Biochemist: The target is the HTH LytTR-type domain-containing protein, and the binder is a 90-residue minibinder. Structures and binding effects here are all computed, by modelling each interface and scoring the model; none is measured.

Target sequence: MRVEFEQNLAIEATDPLVVVQAAAKGLVVADVMAYLADYQAVYAGIIPVKTPDRLVMVKTAAIILADIQQDTLLLYTTNGTITTHETLRHLVQRLGDQAFVQVSKHGVLNLDHLESLEDSFSGNMTAILTDHVKTAVSRKYVKQLMRQLGL

Starting binder: QEQEEEEEEMDELERLMEEMMDEAYELLERGEINEETFYEVLRKYEERMREQFDDPELERMFYNFMIQMYHLLRYYLEEEGGDFFERFQQ

This is the structural model for those sequences.
């Protein structure tokens, strides 16, 4: 199997296109495509975050909850709370990790920090997270959260 | 013993990444960040990383952090109305 790099300036360097070429899509090609589909960056677990006065390094495993309040994004971490003006959507895209699950319009929690779920009235739930952090799980998002937990 | 050596090597990598991040932030704060100046920072720290470390997993971690820095800087430059994205596509 040959592997070659071809520069294409229309494709962003951080989102490469992989094209598998062969006479037919046989078992070898299918196996290679399955391997590529499961590709994950090892140690993509530290990201920079811009605070009002500096950049800080944040270990993604330490992130408990990301919660947007008006135009300020609060990152609750095991080492304290960080504030930034990056949008929730942009941060979640940069994280690229399936452990981060949206639970409301304003909140994304890290499944690795989920300790329990408690029922409330009207079909909402309360998520109990590490370090006594709590967040509401809106009715619209409860089904999605249960599916990610394998329930 | 072995766990302590791995932690020291990780700490050294994190310090190198922090130095790179701080240098890039200085350029951003001064309004001097662009494709050329950013790649000069990346090249400088890539060279230092390769001189200091001989471990494919540490190299991958370093490159992933560089990619994260790129996305973060691009976000803030585009929010300020810059054409940072277009310059990186050339």
């Amino acid at each position: 199997m040959r592997v070659e790099f071809e520069q294409n300036l229309a494709i962003e360097a951080t989102d490469p296109l992989v094209v598998v070429q062969a006479a037919a899509k046989g078992l070898v090609v299918a196996d290679v495509m399955a391997y590529l589909a499961d590709y994950q960056a090892v140690y993509a677990g530290i990201i920079p975050v811009k605070t009002p006065d500096r950049l800080v390094m944040v270990k993604t495993a330490a992130i408990i909850l990301a919660d947007i309040q008006q135009d300020t994004l609060l990152l609750y971490t095991t080492n304290g709370t960080i504030t930034t003006h990056e949008t929730l959507r942009h941060l979640v895209q940069r994280l690229g990790d399936q452990a981060f699950v949206q639970v409301s319009k304003h909140g994304v929690l890290n499944l690795d920090h989920l300790e329990s779920l408690e029922d409330s009235f009207s079909g909402n739930m309360t998520a109990i997270l590490t370090d006594h952090v709590k967040t509401a799980v809106s009715r619209k998002y409860v089904k999605q959260l249960m599916r990610q937990l394998g329930l | 013993q072995e766990q302590e050596e791995e932690e020291e090597e990780m700490d050294e990598l994190e310090r190198l990444m922090e130095e790179m991040m701080d240098e890039a932030y200085e350029l951003l704060e001064r309004g001097e960040i662009n494709e050329e100046t950013f790649y000069e920072v990346l090249r400088k720290y890539e060279e230092r990383m390769r001189e200091q470390f001989d471990d494919p997993e540490l190299e991958r971690m370093f490159y992933n952090f560089m990619i994260q820095m790129y996305h973060l800087l691009r976000y803030y430059l585009e929010e300020e109305g810059g054409d940072f994205f277009e310059r990186f596509q050339q």

The first candidate makes two swaps on the binder's helix 3, Q68N and M69L. How does it compare with the start?

Structural biologist: It is predicted to bind better, so both swaps carry forward. Binder Gln68 touches target Ile47, Pro48 and Arg94, and hydrogen-bonds to Arg94's side chain and backbone. Asn68 keeps all of that with a shorter side chain, still an amide. Leu69 stays against target Pro48, as Met69 did, swapping one greasy side chain for another. With the contacts unchanged, they don't explain the gain, and the two swaps can't be separated.

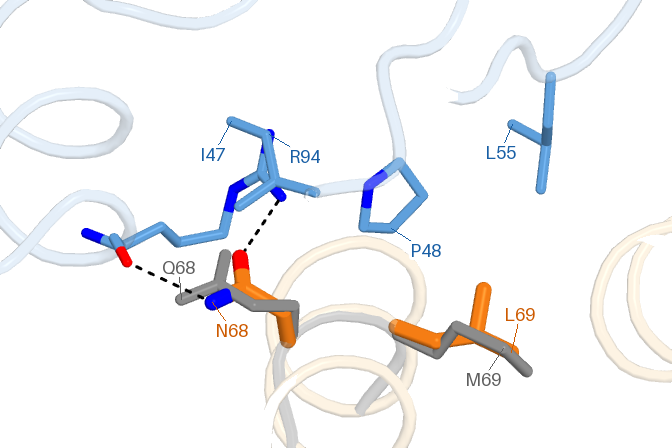
Close-up of Q68N and M69L, with the old binder laid onto the new pose: old side chains gray, new ones orange, and target residues Ile47, Pro48, Leu55 and Arg94 blue. Dashes in these pictures mark polar contacts in a single prediction; the text goes by what most predictions agree on, which may be fewer bonds.

Biochemist: The next candidate changes four helix 3 positions: N64Y, Y70L, L72F and Y76L.

Structural biologist: This one ranks lower than the running best and is set aside. Tyr64 gains contacts with target Gly45, Ile46, Ile47 and Thr60, plus a hydrogen bond to the backbone of Leu95. Phe72 keeps Leu72's neighbours, Pro48, Val49 and Arg94, and adds Lys50, Leu55 and Glu86. But Leu76 retains only Lys50, losing Tyr76's hydrogen bonds to Thr84 and to the backbone of Glu86. The binder also shifts: Tyr25 on helix 1 lets go of target Asp53, and Asn68 of Pro48. Perhaps the added bulk disturbs the fit elsewhere. Position 70 has no steady contact either way.

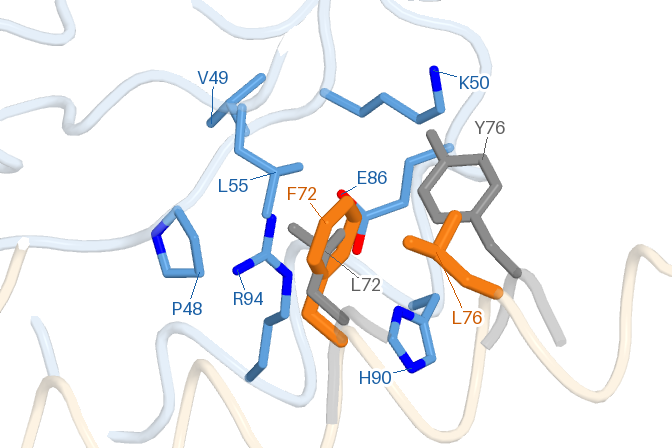
Close-up of L72F and Y76L, with target residues Pro48, Val49, Lys50, Leu55, Glu86, His90 and Arg94.

Biochemist: Now E29D on helix 1, with F65W and L69Q on helix 3.

Structural biologist: The modelled interface deteriorates badly, and the running best stands. Phe65 had been set among target Ile46, Ile47, Pro48 and Met57, and Leu69 against Pro48. The model gives no dependable placement for the variant, so its new contacts can't be read. A likely factor is the polar glutamine replacing a greasy leucine beside proline, though the larger tryptophan arrived with it. Glu29 had no steady target contact.

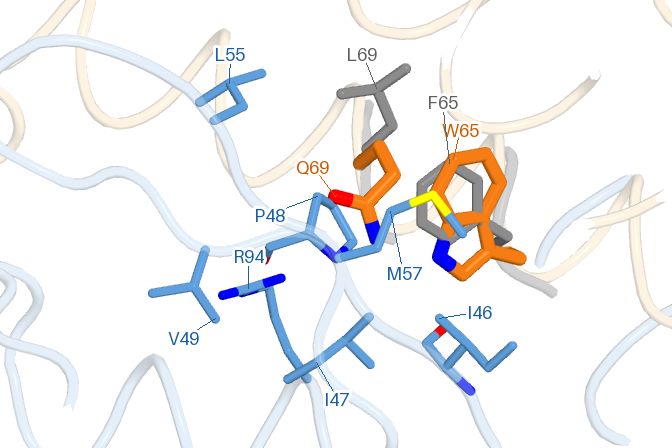
Close-up of F65W and L69Q, with the variant laid onto the earlier design's pose and target residues Ile46, Ile47, Pro48, Val49, Leu55, Met57 and Arg94 shown.

Biochemist: What about E14D on helix 1, together with Y70A, L72I and Y76K on helix 3?

Structural biologist: Predicted binding is far weaker, so none of the four is kept. Glu14 had paired with target Lys59 and touched Ile46 and Met57; Leu72 had met Pro48, Val49 and Arg94. No reliable interface emerges for the variant. One plausible contributor is Y76K, which puts a positive charge where Tyr76 had met target Lys50, also positive. The shorter acid and the reshaped Ile72 may matter too.

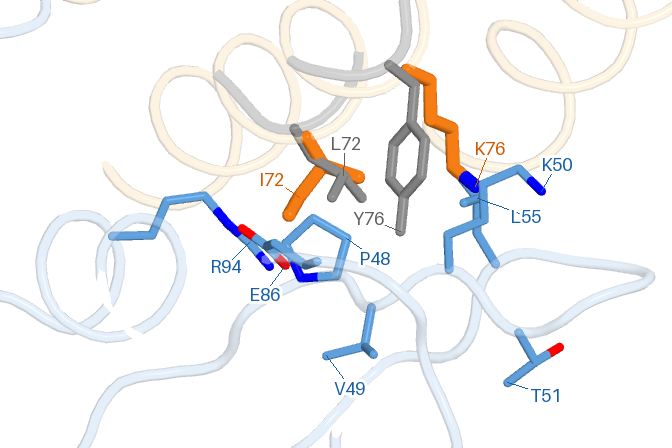
Close-up of L72I and Y76K, with the variant laid onto the earlier design's pose and target residues Pro48, Val49, Lys50, Thr51, Leu55, Glu86 and Arg94 shown.

Biochemist: The next pair is N68Y and Y75N, both on helix 3.

Structural biologist: It is predicted to be very harmful, and the running best is unchanged. Asn68 had held target Arg94 by hydrogen bonds while touching Ile47 and Pro48. Tyr75 had covered target Glu86 and His90 and hydrogen-bonded to the backbone of Thr87. The model can't place the variant with confidence. Probably a bulky ring at 68 and a small polar group at 75 each suit their sites poorly, but the pair leaves the blame shared.

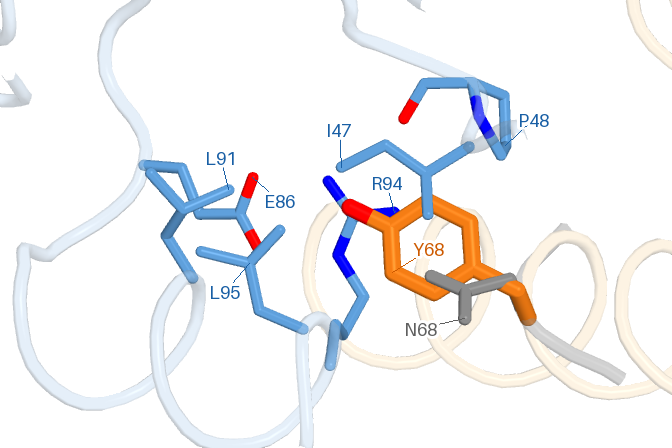
Close-up of N68Y, with the variant laid onto the earlier design's pose and target residues Ile47, Pro48, Glu86, Leu91, Arg94 and Leu95 shown.

Biochemist: Then E29R on helix 1, with F65I, N68Q and L69E on helix 3.

Structural biologist: This candidate ranks far lower and goes no further. Its predicted interface is too uncertain to show what replaces the old contacts. Glu69 would set a charge against target Pro48, where Leu69 had offered a greasy surface, and Ile65 gives up the aromatic ring; either could plausibly hurt. Gln68 is the starting residue, which had made the same contacts as Asn68, so it is a less obvious suspect.

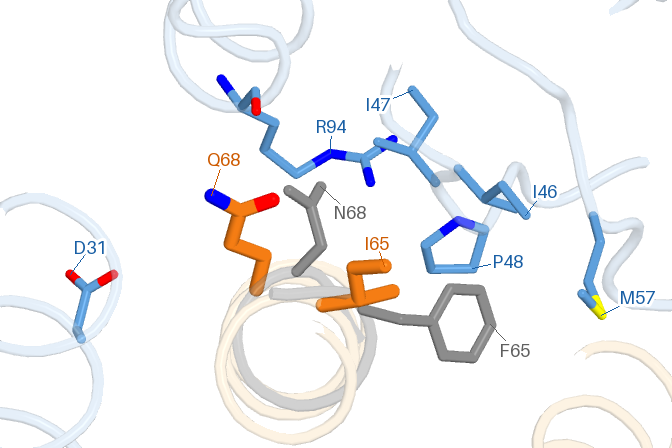
Close-up of N68Q and F65I, with the variant laid onto the earlier design's pose and target residues Asp31, Ile46, Ile47, Pro48, Met57 and Arg94 shown.

Biochemist: Here the swaps are spread out: E14K on helix 1, F38Y and L42K on helix 2, and E57G on helix 3.

Structural biologist: Binding is predicted to weaken greatly, and all four are dropped. Of these positions, only Glu14 had steady target contacts, including its salt bridge to Lys59. Lys14 would bring positive charge towards positive charge, a likely source of trouble. Still, the model finds no trustworthy pose, and the other three swaps could harm the binder's own fold.

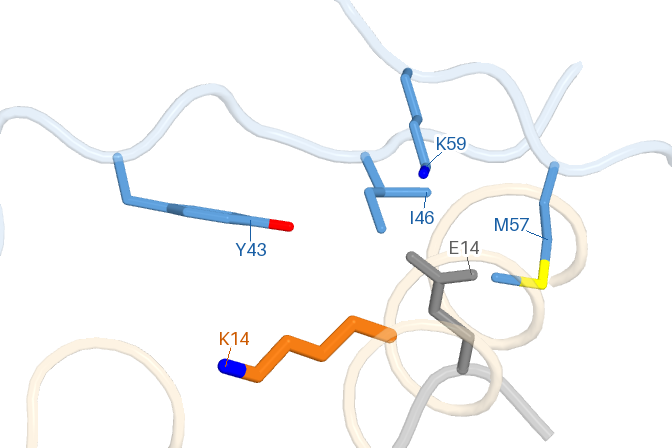
Close-up of E14K, with the variant laid onto the earlier design's pose and target residues Tyr43, Ile46, Met57 and Lys59 shown.

Biochemist: Next come E9Q, E12Q and D22N on helix 1, plus Y76M on helix 3.

Structural biologist: The modelled interface improves, and this becomes the running best. The three helix 1 swaps remove negative charge at positions without steady target contact. Met76 stays on target Lys50 but gives up Tyr76's hydrogen bonds to Thr84 and the backbone of Glu86. Tyr25 moves onto Lys50, leaving Asp53 and Arg54. On paper polar contacts are lost, so the contact list doesn't explain the gain, nor does it say which swap matters.

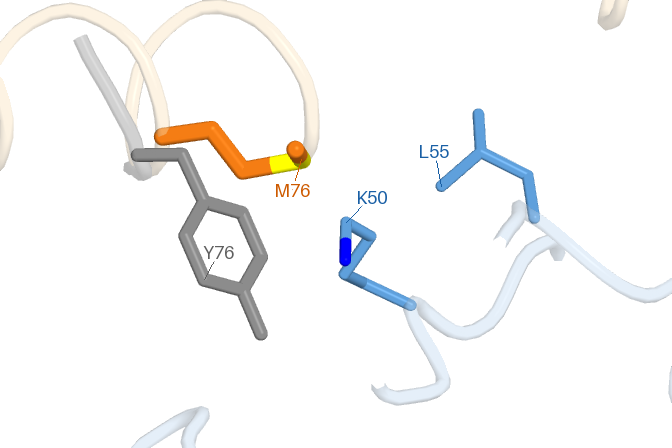
Close-up of Y76M, with the old binder laid onto the new pose and target residues Lys50 and Leu55 shown.

Biochemist: From that design, try H71S on helix 3 and G82N in the loop after it.

Structural biologist: There is essentially no predicted change, so the running best is retained. Ser71 still touches target Arg94, as His71 did, and gains a hydrogen bond to His90. Position 82 reaches nothing steadily before or after. The pose shifts a little, with Tyr25 touching Arg54 again. The new hydrogen bond may simply be offset by the loss of the larger histidine.

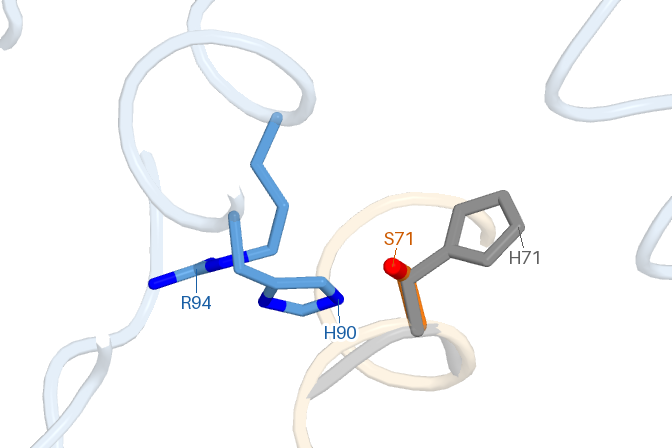
Close-up of H71S, with the old binder laid onto the new pose and target residues His90 and Arg94 shown.

Biochemist: Now L42F on helix 2, with E59R and N64A on helix 3.

Structural biologist: These swaps together are predicted to be helpful, and all three carry forward. Asn64 had touched target Val42 and Ala44; Ala64 keeps only Ala44. A small nonpolar residue may suit that greasy spot better than an amide, despite the smaller contact. Phe42 and Arg59, like the residues they replace, have no steady target contact, yet either could contribute indirectly.

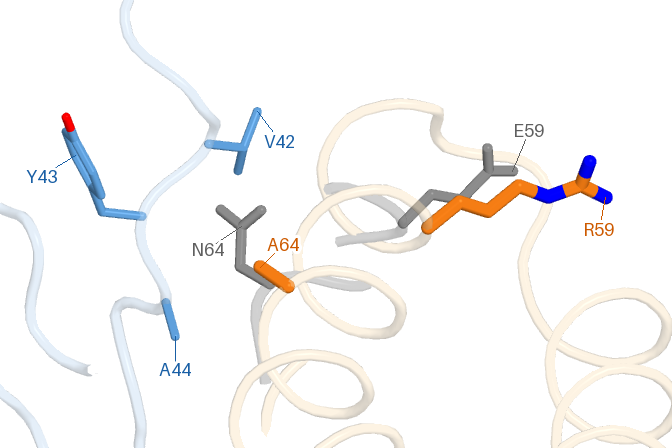
Close-up of N64A and E59R, with target residues Val42, Tyr43 and Ala44.

Biochemist: Two neighbours on helix 3 change next: Y75W and M76L.

Structural biologist: The candidate ranks level with the running best, which therefore stays. Trp75 keeps target Glu86 and His90 but loses Tyr75's hydrogen bond to the backbone of Thr87. Leu76 remains on Lys50, just as Met76 was. Both swaps preserve the broad character of the side chain, aromatic at 75 and greasy at 76, which may be why little changes.

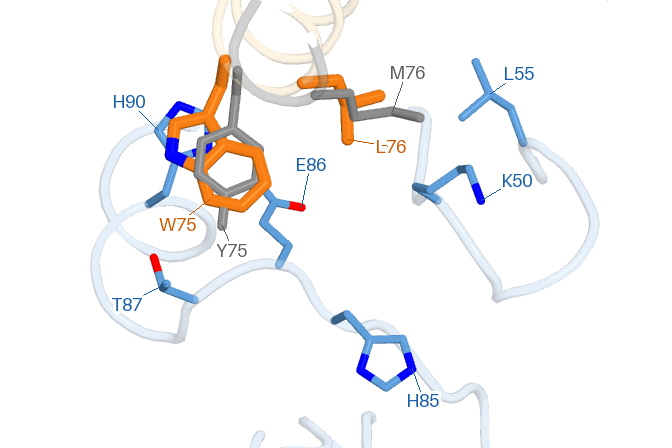
Close-up of Y75W and M76L, with target residues Lys50, Leu55, His85, Glu86, Thr87 and His90.

Biochemist: E14I and Y25L on helix 1, then, with F65M on helix 3?

Structural biologist: Together they are predicted to be severely harmful, and none is kept. Ile14 holds target Ile46 but loses Met57 and the salt bridge to Lys59. Leu25 keeps Leu55 and loses Lys50. Met65 is left with Met57 alone, where Phe65 also met Ile46, Ile47 and Pro48. The losses of charge pairing and aromatic surface probably add up, though their shares are unknown.

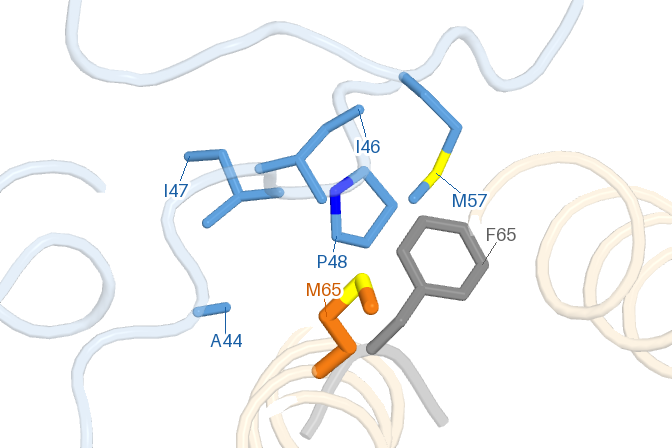
Close-up of F65M, with target residues Ala44, Ile46, Ile47, Pro48 and Met57.

Biochemist: The next four are E18R on helix 1 and R60P, F65Y and Y75E on helix 3.

Structural biologist: This candidate is predicted to bind worse, so the running best holds. Arg18 still touches target Met57, Pro60 still touches Val42, and Tyr65 keeps all of Phe65's neighbours. The clearest change is at 75: Glu75 stays by His90 but brings negative charge near target Glu86 and loses the hydrogen bond to Thr87's backbone. That repulsion is a reasonable suspect, while proline within a helix is another.

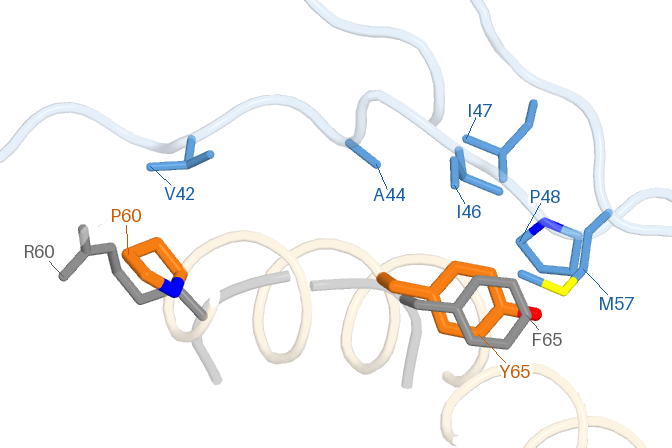
Close-up of F65Y and R60P, with target residues Val42, Ala44, Ile46, Ile47, Pro48 and Met57.

Biochemist: What if F65W is paired with Y75K, again on helix 3?

Structural biologist: The prediction falls sharply, and both swaps are discarded. Trp65 keeps target Ile46 and Pro48 but loses Ile47 and Met57. Lys75 keeps only His90, giving up Glu86 and the hydrogen bond to Thr87's backbone. Met21 on helix 1 also comes away from Pro48. Tryptophan's larger ring may fit poorly where phenylalanine sat, but Y75K may be just as responsible.

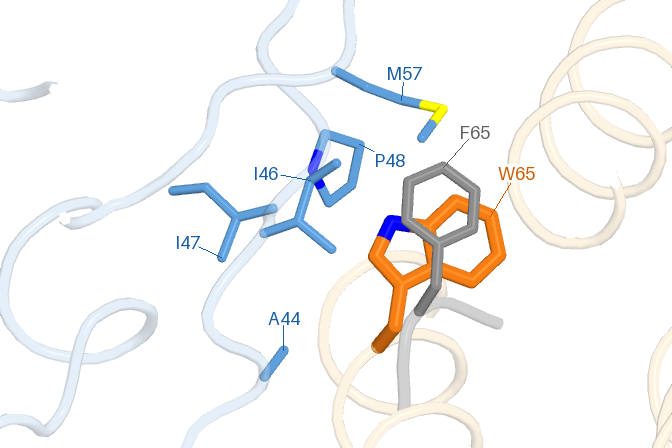
Close-up of F65W, with target residues Ala44, Ile46, Ile47, Pro48 and Met57.

Biochemist: Last, Y25H on helix 1 and L72P on helix 3.

Structural biologist: Predicted binding is much worse, and the running best survives intact. Tyr25 had touched target Lys50 and Leu55, and Leu72 had met Pro48, Val49 and Arg94. The variant has no pose worth trusting. Proline tends to break helices, so L72P could well disrupt helix 3 itself, though Y25H is not cleared.

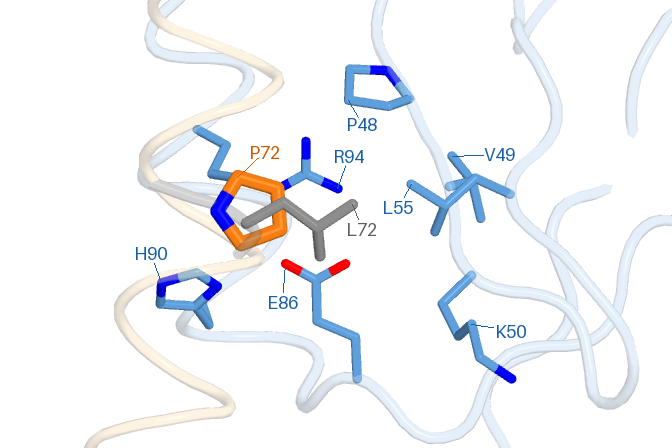
Close-up of L72P, with the variant laid onto the earlier design's pose and target residues Pro48, Val49, Lys50, Leu55, Glu86, His90 and Arg94 shown.

Biochemist: So which design finishes on top?

Structural biologist: The one that joined L42F, E59R and N64A to the earlier gains, Q68N, M69L, E9Q, E12Q, D22N and Y76M. It is predicted to bind far better than the start.

Final binder: QEQEEEEEQMDQLERLMEEMMNEAYELLERGEINEETFYEVFRKYEERMREQFDDPELRRMFYAFMINLYHLLRYMLEEEGGDFFERFQQ

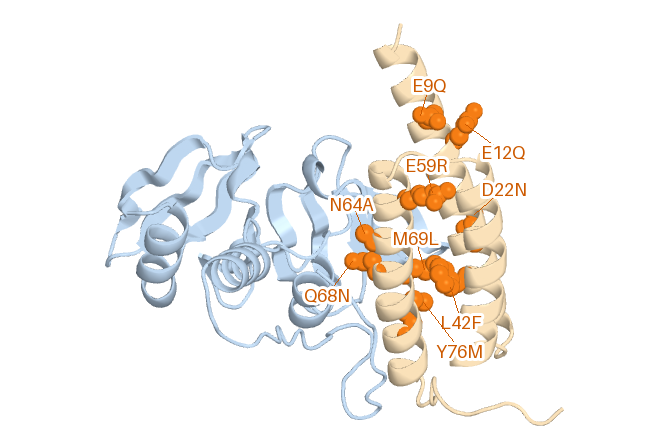
The whole final complex, with the target pale blue, the binder pale orange, and side chains that differ from the start shown as orange spheres.

Biochemist: What does this target want from a binder?

Structural biologist: The predictions favor a greasy centre with polar contacts around it. Phe65 sits at that centre, on target Ile46, Ile47, Pro48 and Met57; every candidate replacing it, with Trp, Ile, Met or Tyr, ranks lower, though always alongside other swaps. Leu72 also looks worth keeping, since Phe, Ile and Pro all appear in weaker candidates. At 69, Met or Leu suits Pro48, while Gln and Glu occur only in poor ones.

Around it, keep Glu14 facing Lys59, and a short amide at 68 for Arg94. Position 75 seems to want an aromatic: Tyr or Trp serves, while Asn, Glu and Lys come with losses. At 76, Met or Leu on Lys50 looks suitable, and Lys is best avoided. A small Ala64 beside Ala44 belongs to the best design, and Tyr25 is safer left alone. Arg74, which pairs with target Glu12, is never tested. Because the swaps always came in groups, these are leanings to test one at a time, not settled rules.